# Changing a nanobody against a Bacillaceae DUF2577 protein

The target was a DUF2577 domain-containing protein from Bacillaceae, possibly just one domain of it.

Target sequence: MSRLEGNGASRFIQLMQQHGHNKDIDIIVGTITAAPPDIKLRLPGDNFDLDKDDVIVADKVAQELAEGDAVIVLIANNEQQYYIIDKAVTY

Starting nanobody, numbered sequentially along the chain: DVQLQESGGGSVQAGGSLTLSCTASGLSVSSKDMGWYRQAPGKERELIATIRKSGKTEYKDSVQGRFIITRDNTGDNTKSTVTLQMNRLKPEDTAVYYCNTSPNIPGGGTWGQGTRVTVSS

Computed backbone of the complex, before any changes:
Amino acid sequence: MSRLEGNGASRFIQLMQQHGHNKDIDIIVGTITAAPPDIKLRLPGDNFDLDKDDVIVADKVAQELAEGDAVIVLIANNEQQYYIIDKAVTY
Amino acid sequence: DVQLQESGGGSVQAGGSLTLSCTASGLSVSSKDMGWYRQAPGKERELIATIRKSGKTEYKDSVQGRFIITRDNTGDNTKSTVTLQMNRLKPEDTAVYYCNTSPNIPGGGTWGQGTRVTVSS
Repeated sequence: MSRLEGNGASRFIQLMQQHGHNKDIDIIVGTITAAPPDIKLRLPGDNFDLDKDDVIVADKVAQELAEGDAVIVLIANNEQQYYIIDKAVTY
Repeated sequence: DVQLQESGGGSVQAGGSLTLSCTASGLSVSSKDMGWYRQAPGKERELIATIRKSGKTEYKDSVQGRFIITRDNTGDNTKSTVTLQMNRLKPEDTAVYYCNTSPNIPGGGTWGQGTRVTVSS
């Protein structure tokens, strides 16, 4: 079995070379400003709240989200898609 | 990457209208969110309007109802033209206006030279 198919032991290098389809993923902490199902998400900075049309929520966390919660967000920059993967805490 | 060119700025009296244009080109640019920003003298650059890849639009309260963002994705997915129709202009709208492809991502995008708008009372 291989985790990379084709000719590449260097699949990582191949992905870096495909800059038009690359791994431009940011990770950021956002704030829930309205709970599901009409979810709203605020990212840091000068921006508009994201809503249910902008976000995909990990199934296991979807029913645990409340207004005010901090959440870990993955941003797929090329698709401009936002994934809420879990709640966040800082100590 | 994405290349951006703003145009359409100029001088106009309060109450007037201007139409700004942004031509964006690059791989998959037609499927990216686009936004207009402005920077007034002595102030930070602020996001004022977006158009999502879905076509949904959003506006800051200061321009809501006066500014209209629209998009024309002609032909292929490597070009996009985004327009900002500015109506009932006020002296407070005086700024350099910029477009960018990452309106809701902190620190995103590369900035062009912008286009200057001056609204005289």

All structures and effects on binding described here were computed, not measured.

## S102D

The first step, S102D in CDR3, weakened predicted binding. The nanobody's Ser102 had only grazed target Gln80, and the aspartate variant could not be placed reliably. A new negative charge may have been unwelcome at a site already rich in aspartates. The starting nanobody remained the working design.

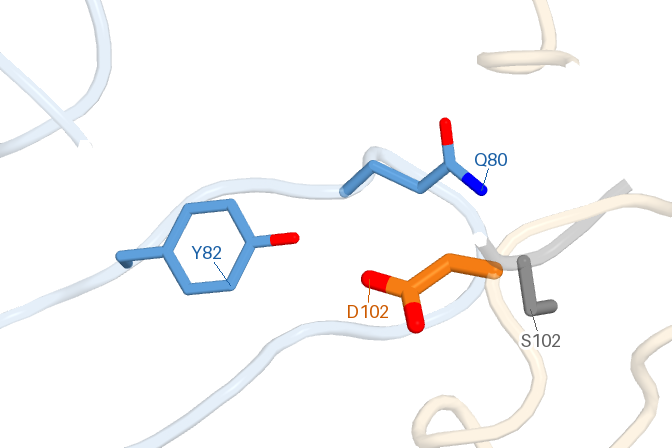
S102D laid onto the earlier design's pose near target Gln80 and Tyr82, with the old side chain gray, the new one orange and target residues blue. Here and below, any dashes link polar atoms that lie close in one sampled model; the text follows the consensus of the predictions, so the two can differ.

## E58D/G108Y

Predicted affinity rose with E58D/G108Y. In CDR2, the shorter Asp58 lay against target Phe48 just as the glutamate had. In CDR3, Gly108 had made no lasting contact, whereas Tyr108 reached target Asn77, and framework Leu47 also settled against target Asp46. The added aromatic surface was a plausible source of the gain, although neither change was tested alone. Both entered the working design.

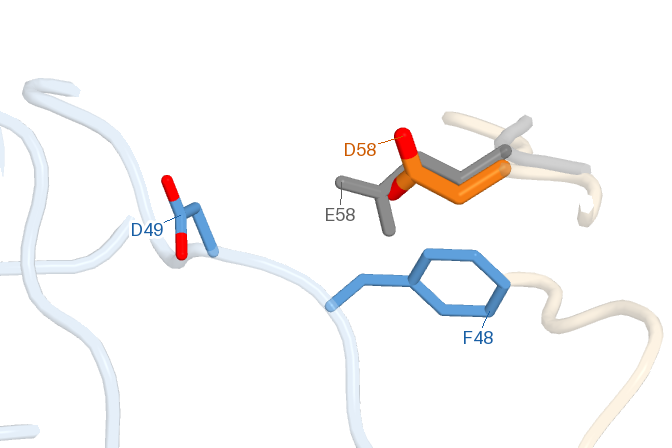
E58D beside target Phe48 and Asp49.

## D58E/Y59H

The CDR2 pair D58E/Y59H left predicted binding about the same and was not kept. The restored Glu58 still rested on target Phe48, and His59 skimmed that ring as lightly as Tyr59 had. Elsewhere, binder Asp33 came close to the like charge of target Asp54. Either acid seemed acceptable at position 58, which pointed indirectly to Tyr108 as the useful half of the previous step.

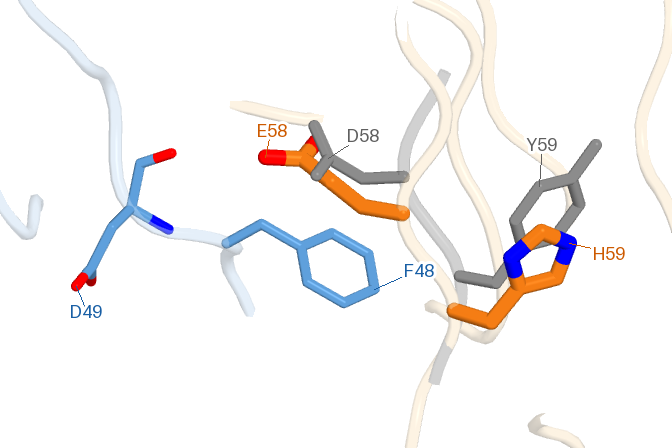
D58E/Y59H with target Phe48 and Asp49.

## D33E/Y59S

With D33E/Y59S, predicted affinity fell steeply, and the pair was dropped. Asp33 in CDR1 had leaned on target Gln80, while the binder's Tyr59 had only brushed target Phe48. The variant gave no dependable model of the complex. A longer acid may have increased repulsion from the target, or serine may have deprived CDR2 of a supporting ring, but the two effects could not be separated.

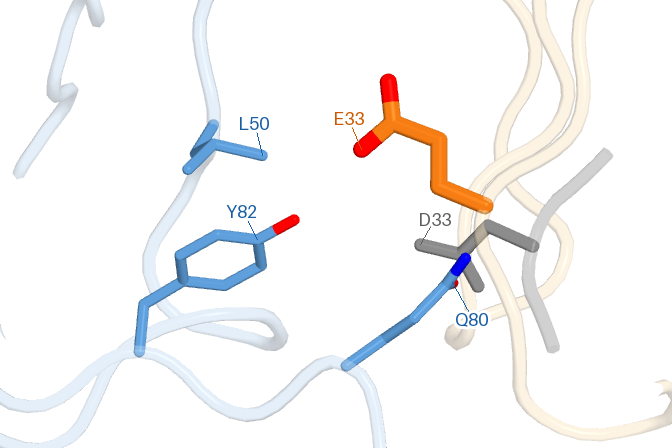
D33E near target Leu50, Gln80 and Tyr82.

## D33N/I105V

D33N/I105V was computed to be roughly neutral. The binder's Asn33 stayed against target Gln80 and added a backbone hydrogen bond to it. In CDR3, Ile105 had fitted against target Ile75 and Asn77, but the smaller valine only grazed target Asp26 and Asn77. Along the same loop, Pro103 picked up target Leu43 and Asn47, while Pro106 lost target Ile28. Gains and losses may have cancelled, and the working design stayed as it was.

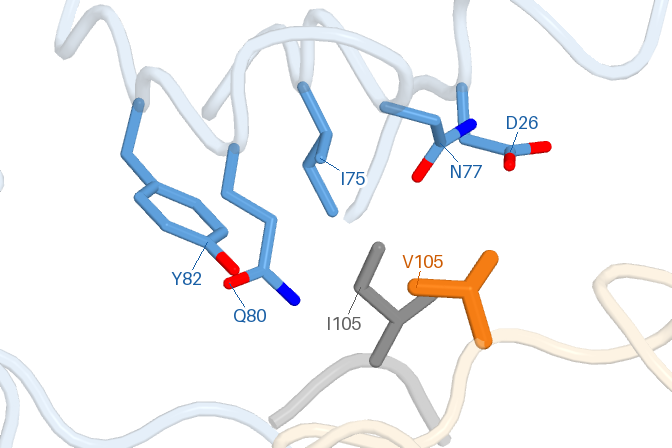
I105V among target Asp26, Ile75, Asn77, Gln80 and Tyr82.

## S102N

Predicted binding was stronger with S102N, which was carried forward. In the working design, Ser102 had hydrogen-bonded to target Gln80, whereas asparagine made only glancing contact with target Asn77, Gln80 and Tyr82.

That local exchange hardly explained the gain, which may have come from adjustments around it. Binder Asn104 acquired a hydrogen bond to target Tyr82, and binder Arg52 came to rest on target Leu50. Against this, some packing with target Phe48, Asn77 and Ile28 was lost, and binder Asp33 approached the negative charge of target Asp54.

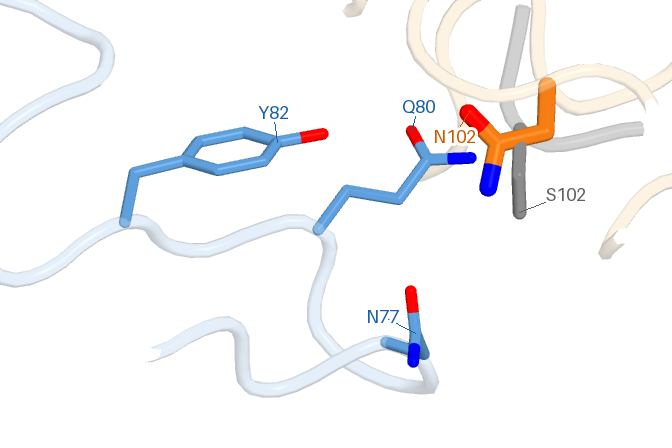
S102N with target Asn77, Gln80 and Tyr82.

## D33N/I105V with Asn102 in place

Applied to the new working design, D33N/I105V raised predicted affinity. The binder's Asn33 kept the backbone hydrogen bond to target Gln80, packed against that residue and no longer presented a like charge to target Asp54. Binder Val105 gave up the isoleucine's packing on target Leu43 and Ile75 for faint contacts with Asp26, Ile75 and Asn77.

Elsewhere on the nanobody, Lys53 gained a hydrogen bond to the backbone of target Glu79, Lys56 a salt bridge to target Asp53, and Asn102 a hydrogen bond to target Asn77. Arg52 let go of target Asp49 and Leu50, and Tyr108 lost a hydrogen bond to target Asp26. Relief of the repulsion that appeared with S102N could explain why the same pair now helped, though the valine's share was unknown. Both changes were kept.

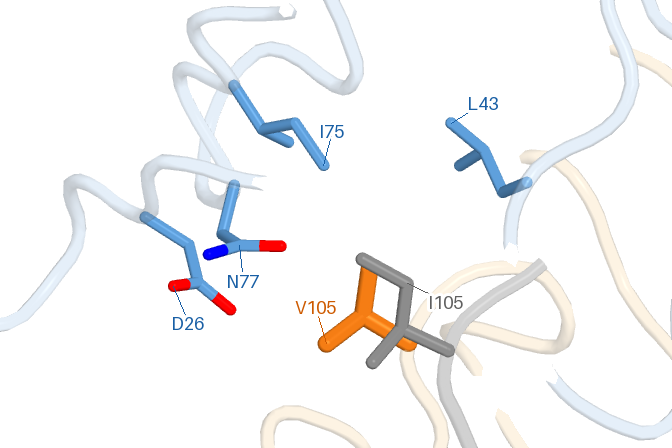
I105V near target Asp26, Leu43, Ile75 and Asn77.

## S54T

S54T in CDR2 made no appreciable difference to predicted affinity and was not adopted. Serine had sat just within reach of target Asp53, and threonine lightly touched both Asp53 and Asp54. The extra methyl group apparently found little to do at this edge of the interface, and a new hydrogen bond from binder Tyr108 to target Asn78 brought no net gain.

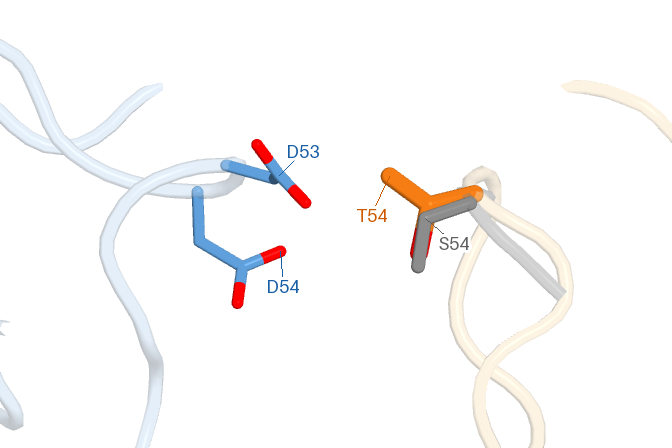
S54T beside target Asp53 and Asp54.

## K56I

The single change K56I made predicted binding far weaker. Lys56 in CDR2 had lain along target Asp51 and formed salt bridges with it and with Asp53. With isoleucine, no convincing binding arrangement emerged. A branched hydrocarbon offered these carboxylates neither charge nor hydrogen bonds, which probably accounted for the loss. The working design retained Lys56.

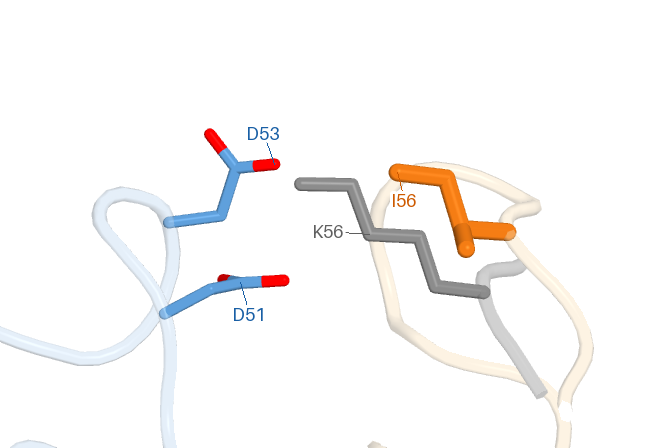
K56I with target Asp51 and Asp53.

## K56F/N104I

K56F/N104I was computed to be strongly unfavorable and was discarded. Besides removing the Lys56 salt bridges, it took away CDR3's Asn104, which had hydrogen-bonded to target Asn47 and Tyr82 and rested against the tyrosine. The variant's position on the target was uncertain. Both changes replaced well-paired polar groups with hydrophobic ones, but since losing Lys56 had been so costly alone, this step said little about position 104 itself.

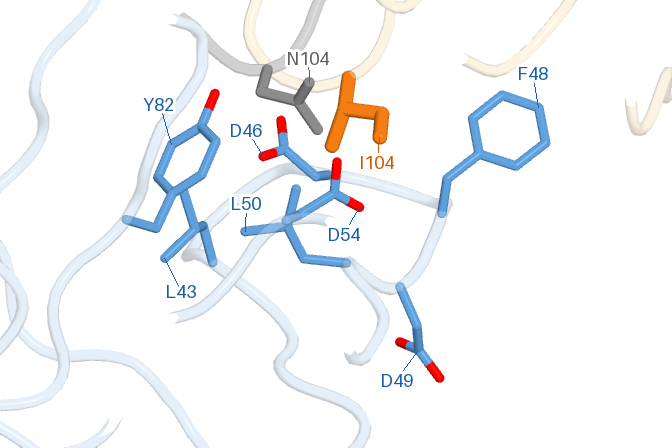
N104I amid target residues including Leu43, Phe48, Leu50 and Tyr82.

## D58F/Y108A

Predicted affinity was much lower with D58F/Y108A, so the working design stood. Binder Asp58 had contacted target Phe48, while binder Tyr108 had spread over target Asp24 and Asn77 and hydrogen-bonded to the backbone of Lys23. Alanine could supply neither that reach nor the hydroxyl. With no trustworthy model of the variant, however, a poor fit of the bulky Phe58 was also possible.

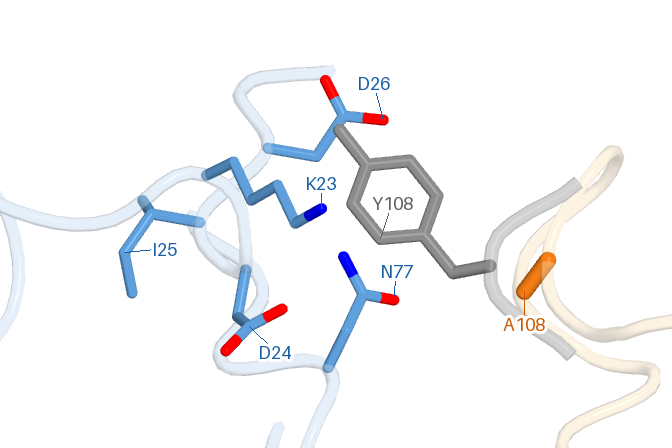
Y108A laid onto the earlier design's pose, with target Lys23, Asp24, Ile25, Asp26 and Asn77.

## T50Y

T50Y in CDR2 lowered predicted affinity and was set aside. Tyrosine packed against target Phe48, as threonine had, so the larger side chain won no new partner. Binder Arg52 and Tyr108 gained hydrogen bonds, but Lys56 lost its packing on target Asp51 and Asn104 its hydrogen bond to target Tyr82. Making room for the ring may have disturbed contacts worth more than those it created.

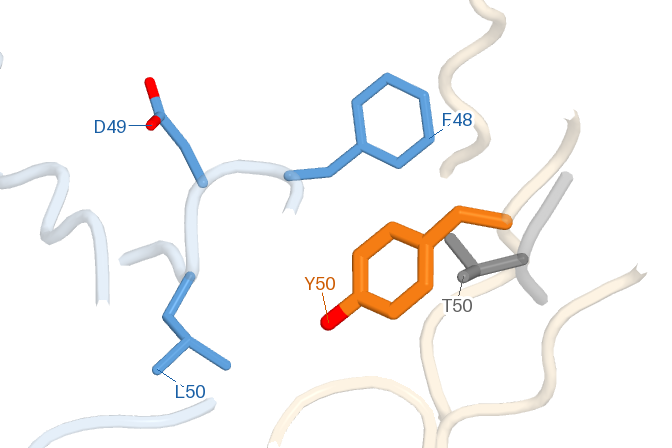
T50Y next to target Phe48, Asp49 and Leu50.

## Y59G

Y59G left predicted binding much weaker and was not retained. The binder's Tyr59 had scarcely touched target Phe48, so direct contacts did not explain the result, and the variant could not be positioned with confidence. Since histidine had been tolerated here in an earlier pair, a ring may have helped to brace the end of CDR2, where glycine would leave a gap and a more flexible backbone.

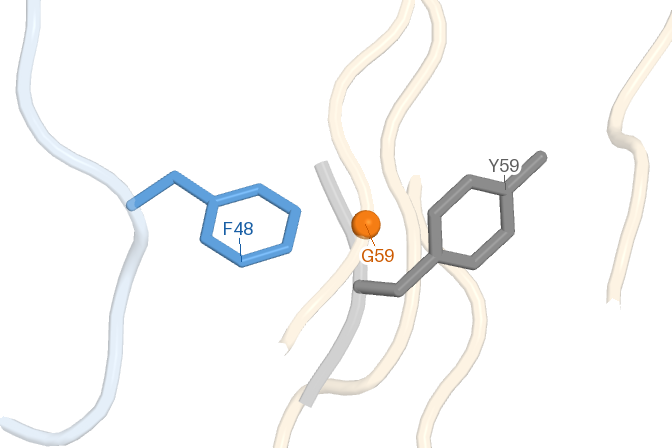
Y59G near target Phe48.

## R52T/N102D

Predicted affinity dropped sharply with R52T/N102D, and neither change was kept. Arg52 in CDR2 had formed salt bridges with target Asp51 and Asp54, and Asn102 in CDR3 had hydrogen-bonded to target Asn77. No reliable complex was obtained for the variant. Removing a positive charge while adding a negative one probably suited this acidic surface poorly, in line with the earlier result for aspartate at position 102.

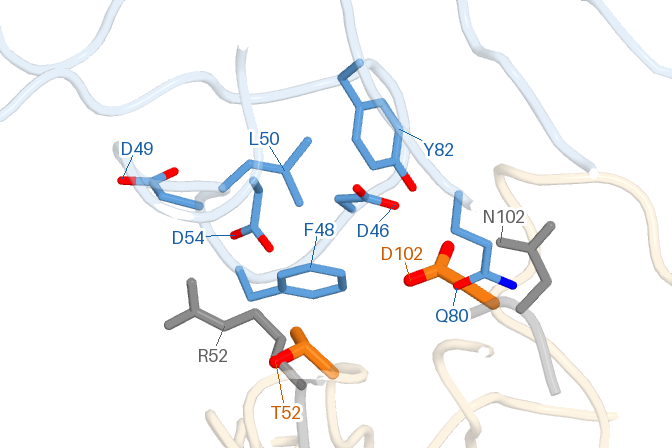
R52T/N102D with target residues including Asp49, Asp54, Gln80 and Tyr82.

## R52H

R52H was computed to be unfavorable. Histidine still touched target Asp54 and hydrogen-bonded to it, but the arginine's salt bridges were gone. Binder Lys56 also lost its bridge to target Asp53, and binder Asn102 its bond to target Asn77, which new Tyr108 contacts did not offset. Shorter and mostly uncharged, histidine seemed only a partial substitute among the target's aspartates. Arg52 stayed in the working design.

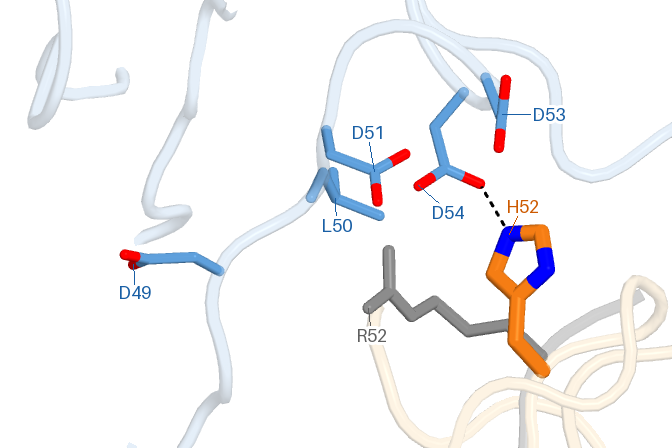
R52H among target Asp49, Leu50, Asp51, Asp53 and Asp54.

## K32L/Y59M

With K32L/Y59M, predicted binding was far weaker, and the pair was left behind. In CDR1, Leu32 preserved the lysine's packing on target Gln80 but not its hydrogen bond to the backbone of target Asn78. Binder Met59 brushed target Phe48 much as tyrosine had, and binder Asn104 traded its hydrogen bond to target Tyr82 for contact with Leu50. These differences looked modest for so large a loss, so the missing charge at position 32 or the missing ring at 59 may also have mattered.

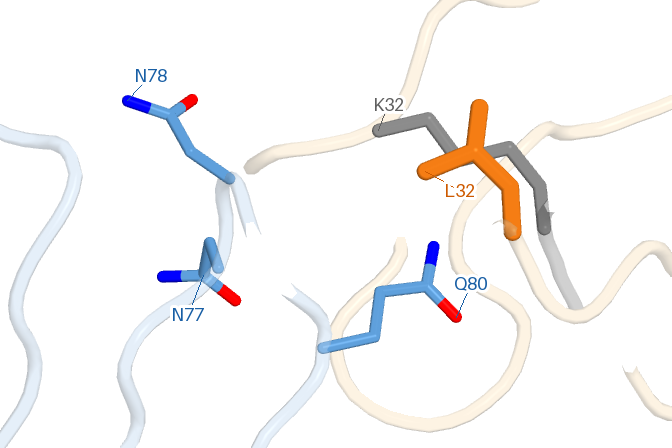
K32L beside target Asn77, Asn78 and Gln80.

## N102L/Y108A

The CDR3 pair N102L/Y108A caused a large fall in predicted affinity and was not adopted. The nanobody shifted on the target. Leu102 gave up the asparagine's bond to target Asn77 and instead lay against target Asp46 and Phe48, with a backbone hydrogen bond to Gln80. Ala108 merely grazed target Asp26, having lost the tyrosine's hold on target Lys23, Asp24 and Asn77.

Binder Asn33 and Tyr37 found new partners, but framework Leu47 came away from target Asp46 and Phe48. The new contacts seemed to reflect a different and poorer fit, for which either change could have been responsible.

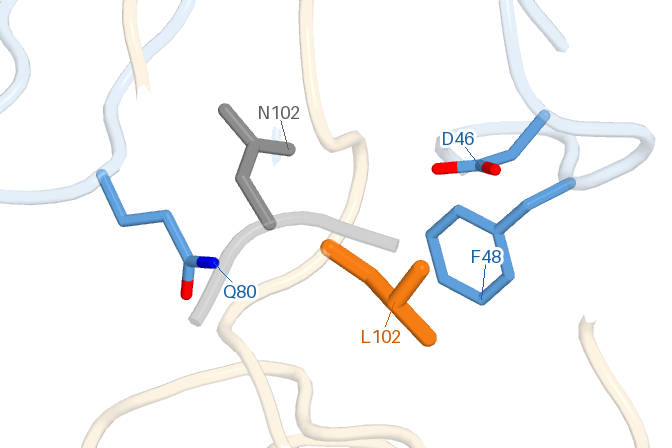
N102L with target Asp46, Phe48 and Gln80, the old binder laid onto the new pose.

## N33K/P103L

N33K/P103L was computed to be highly unfavorable, leaving the working design unchanged. Binder Asn33 had engaged target Gln80 through packing and a backbone hydrogen bond, while Pro103 in CDR3 had only skimmed target Asp46 and Asn47. The variant had no well-defined placement. Lysine may have been too long for its site despite a seemingly suitable charge, or the loop may have needed proline's rigidity.

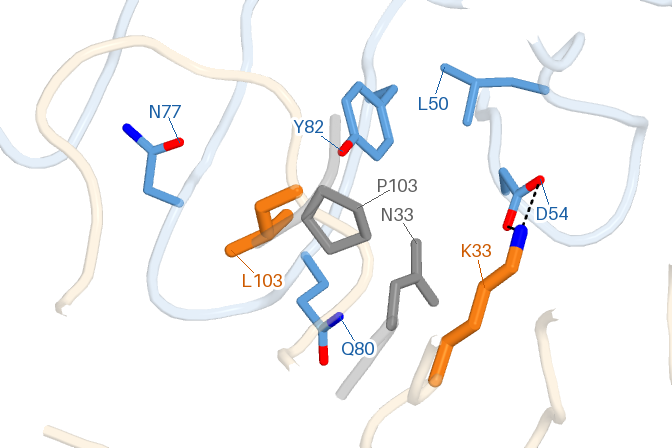
N33K/P103L with target Leu50, Asp54, Asn77, Gln80 and Tyr82.

## D33N/E58D/S102N/I105V/G108Y together

The best design overall carried D33N/E58D/S102N/I105V/G108Y. Its predicted binding was far stronger than that of the starting nanobody, and its interface was modelled with moderate confidence.

Final sequence: DVQLQESGGGSVQAGGSLTLSCTASGLSVSSKNMGWYRQAPGKERELIATIRKSGKTDYKDSVQGRFIITRDNTGDNTKSTVTLQMNRLKPEDTAVYYCNTNPNVPGYGTWGQGTRVTVSS

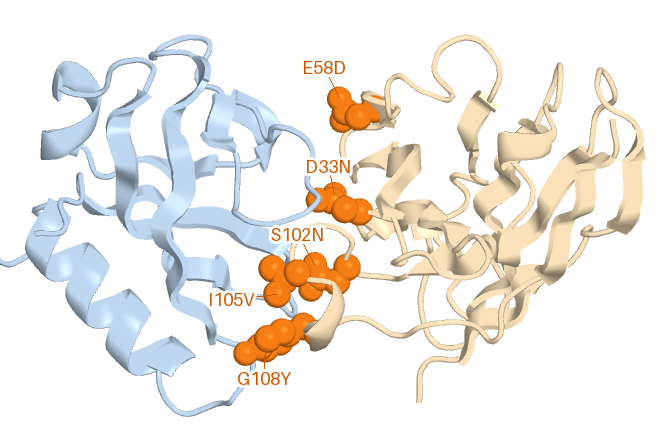
The whole final complex, with the target pale blue, the binder pale orange and the side chains that differ from the start as orange spheres.

## What the predictions favored

The clearest preference was for long, positively charged CDR2 side chains facing the target's Asp51, Asp53 and Asp54. Replacing either Arg52 or Lys56 alone lowered predicted affinity. Nearby, binder Leu47, Thr50 and Asp58 gathered around target Phe48, with threonine preferred to tyrosine at position 50, and binder Lys60 paired with target Asp46.

Along the target's Asn77 to Tyr82, the predictions favored hydrogen bonds, many involving backbone, made by binder Lys32, Asn33, Lys53, Thr101, Asn102 and Asn104. A neutral amide suited position 102 and probably 33, and a large polar aromatic at 108 extended the interface to target Lys23 and Asp24. The evidence for Asn33, Val105 and Tyr108 came only from paired changes, and D33N/I105V helped only once Asn102 was present.

The predictions argued against adding acid at position 102, exchanging paired polar side chains for hydrophobic ones, and stripping the ring from position 59, however little it touched the target. They favored a binder that met the acidic patch with positive charge and the neighboring amides with hydrogen-bonding partners.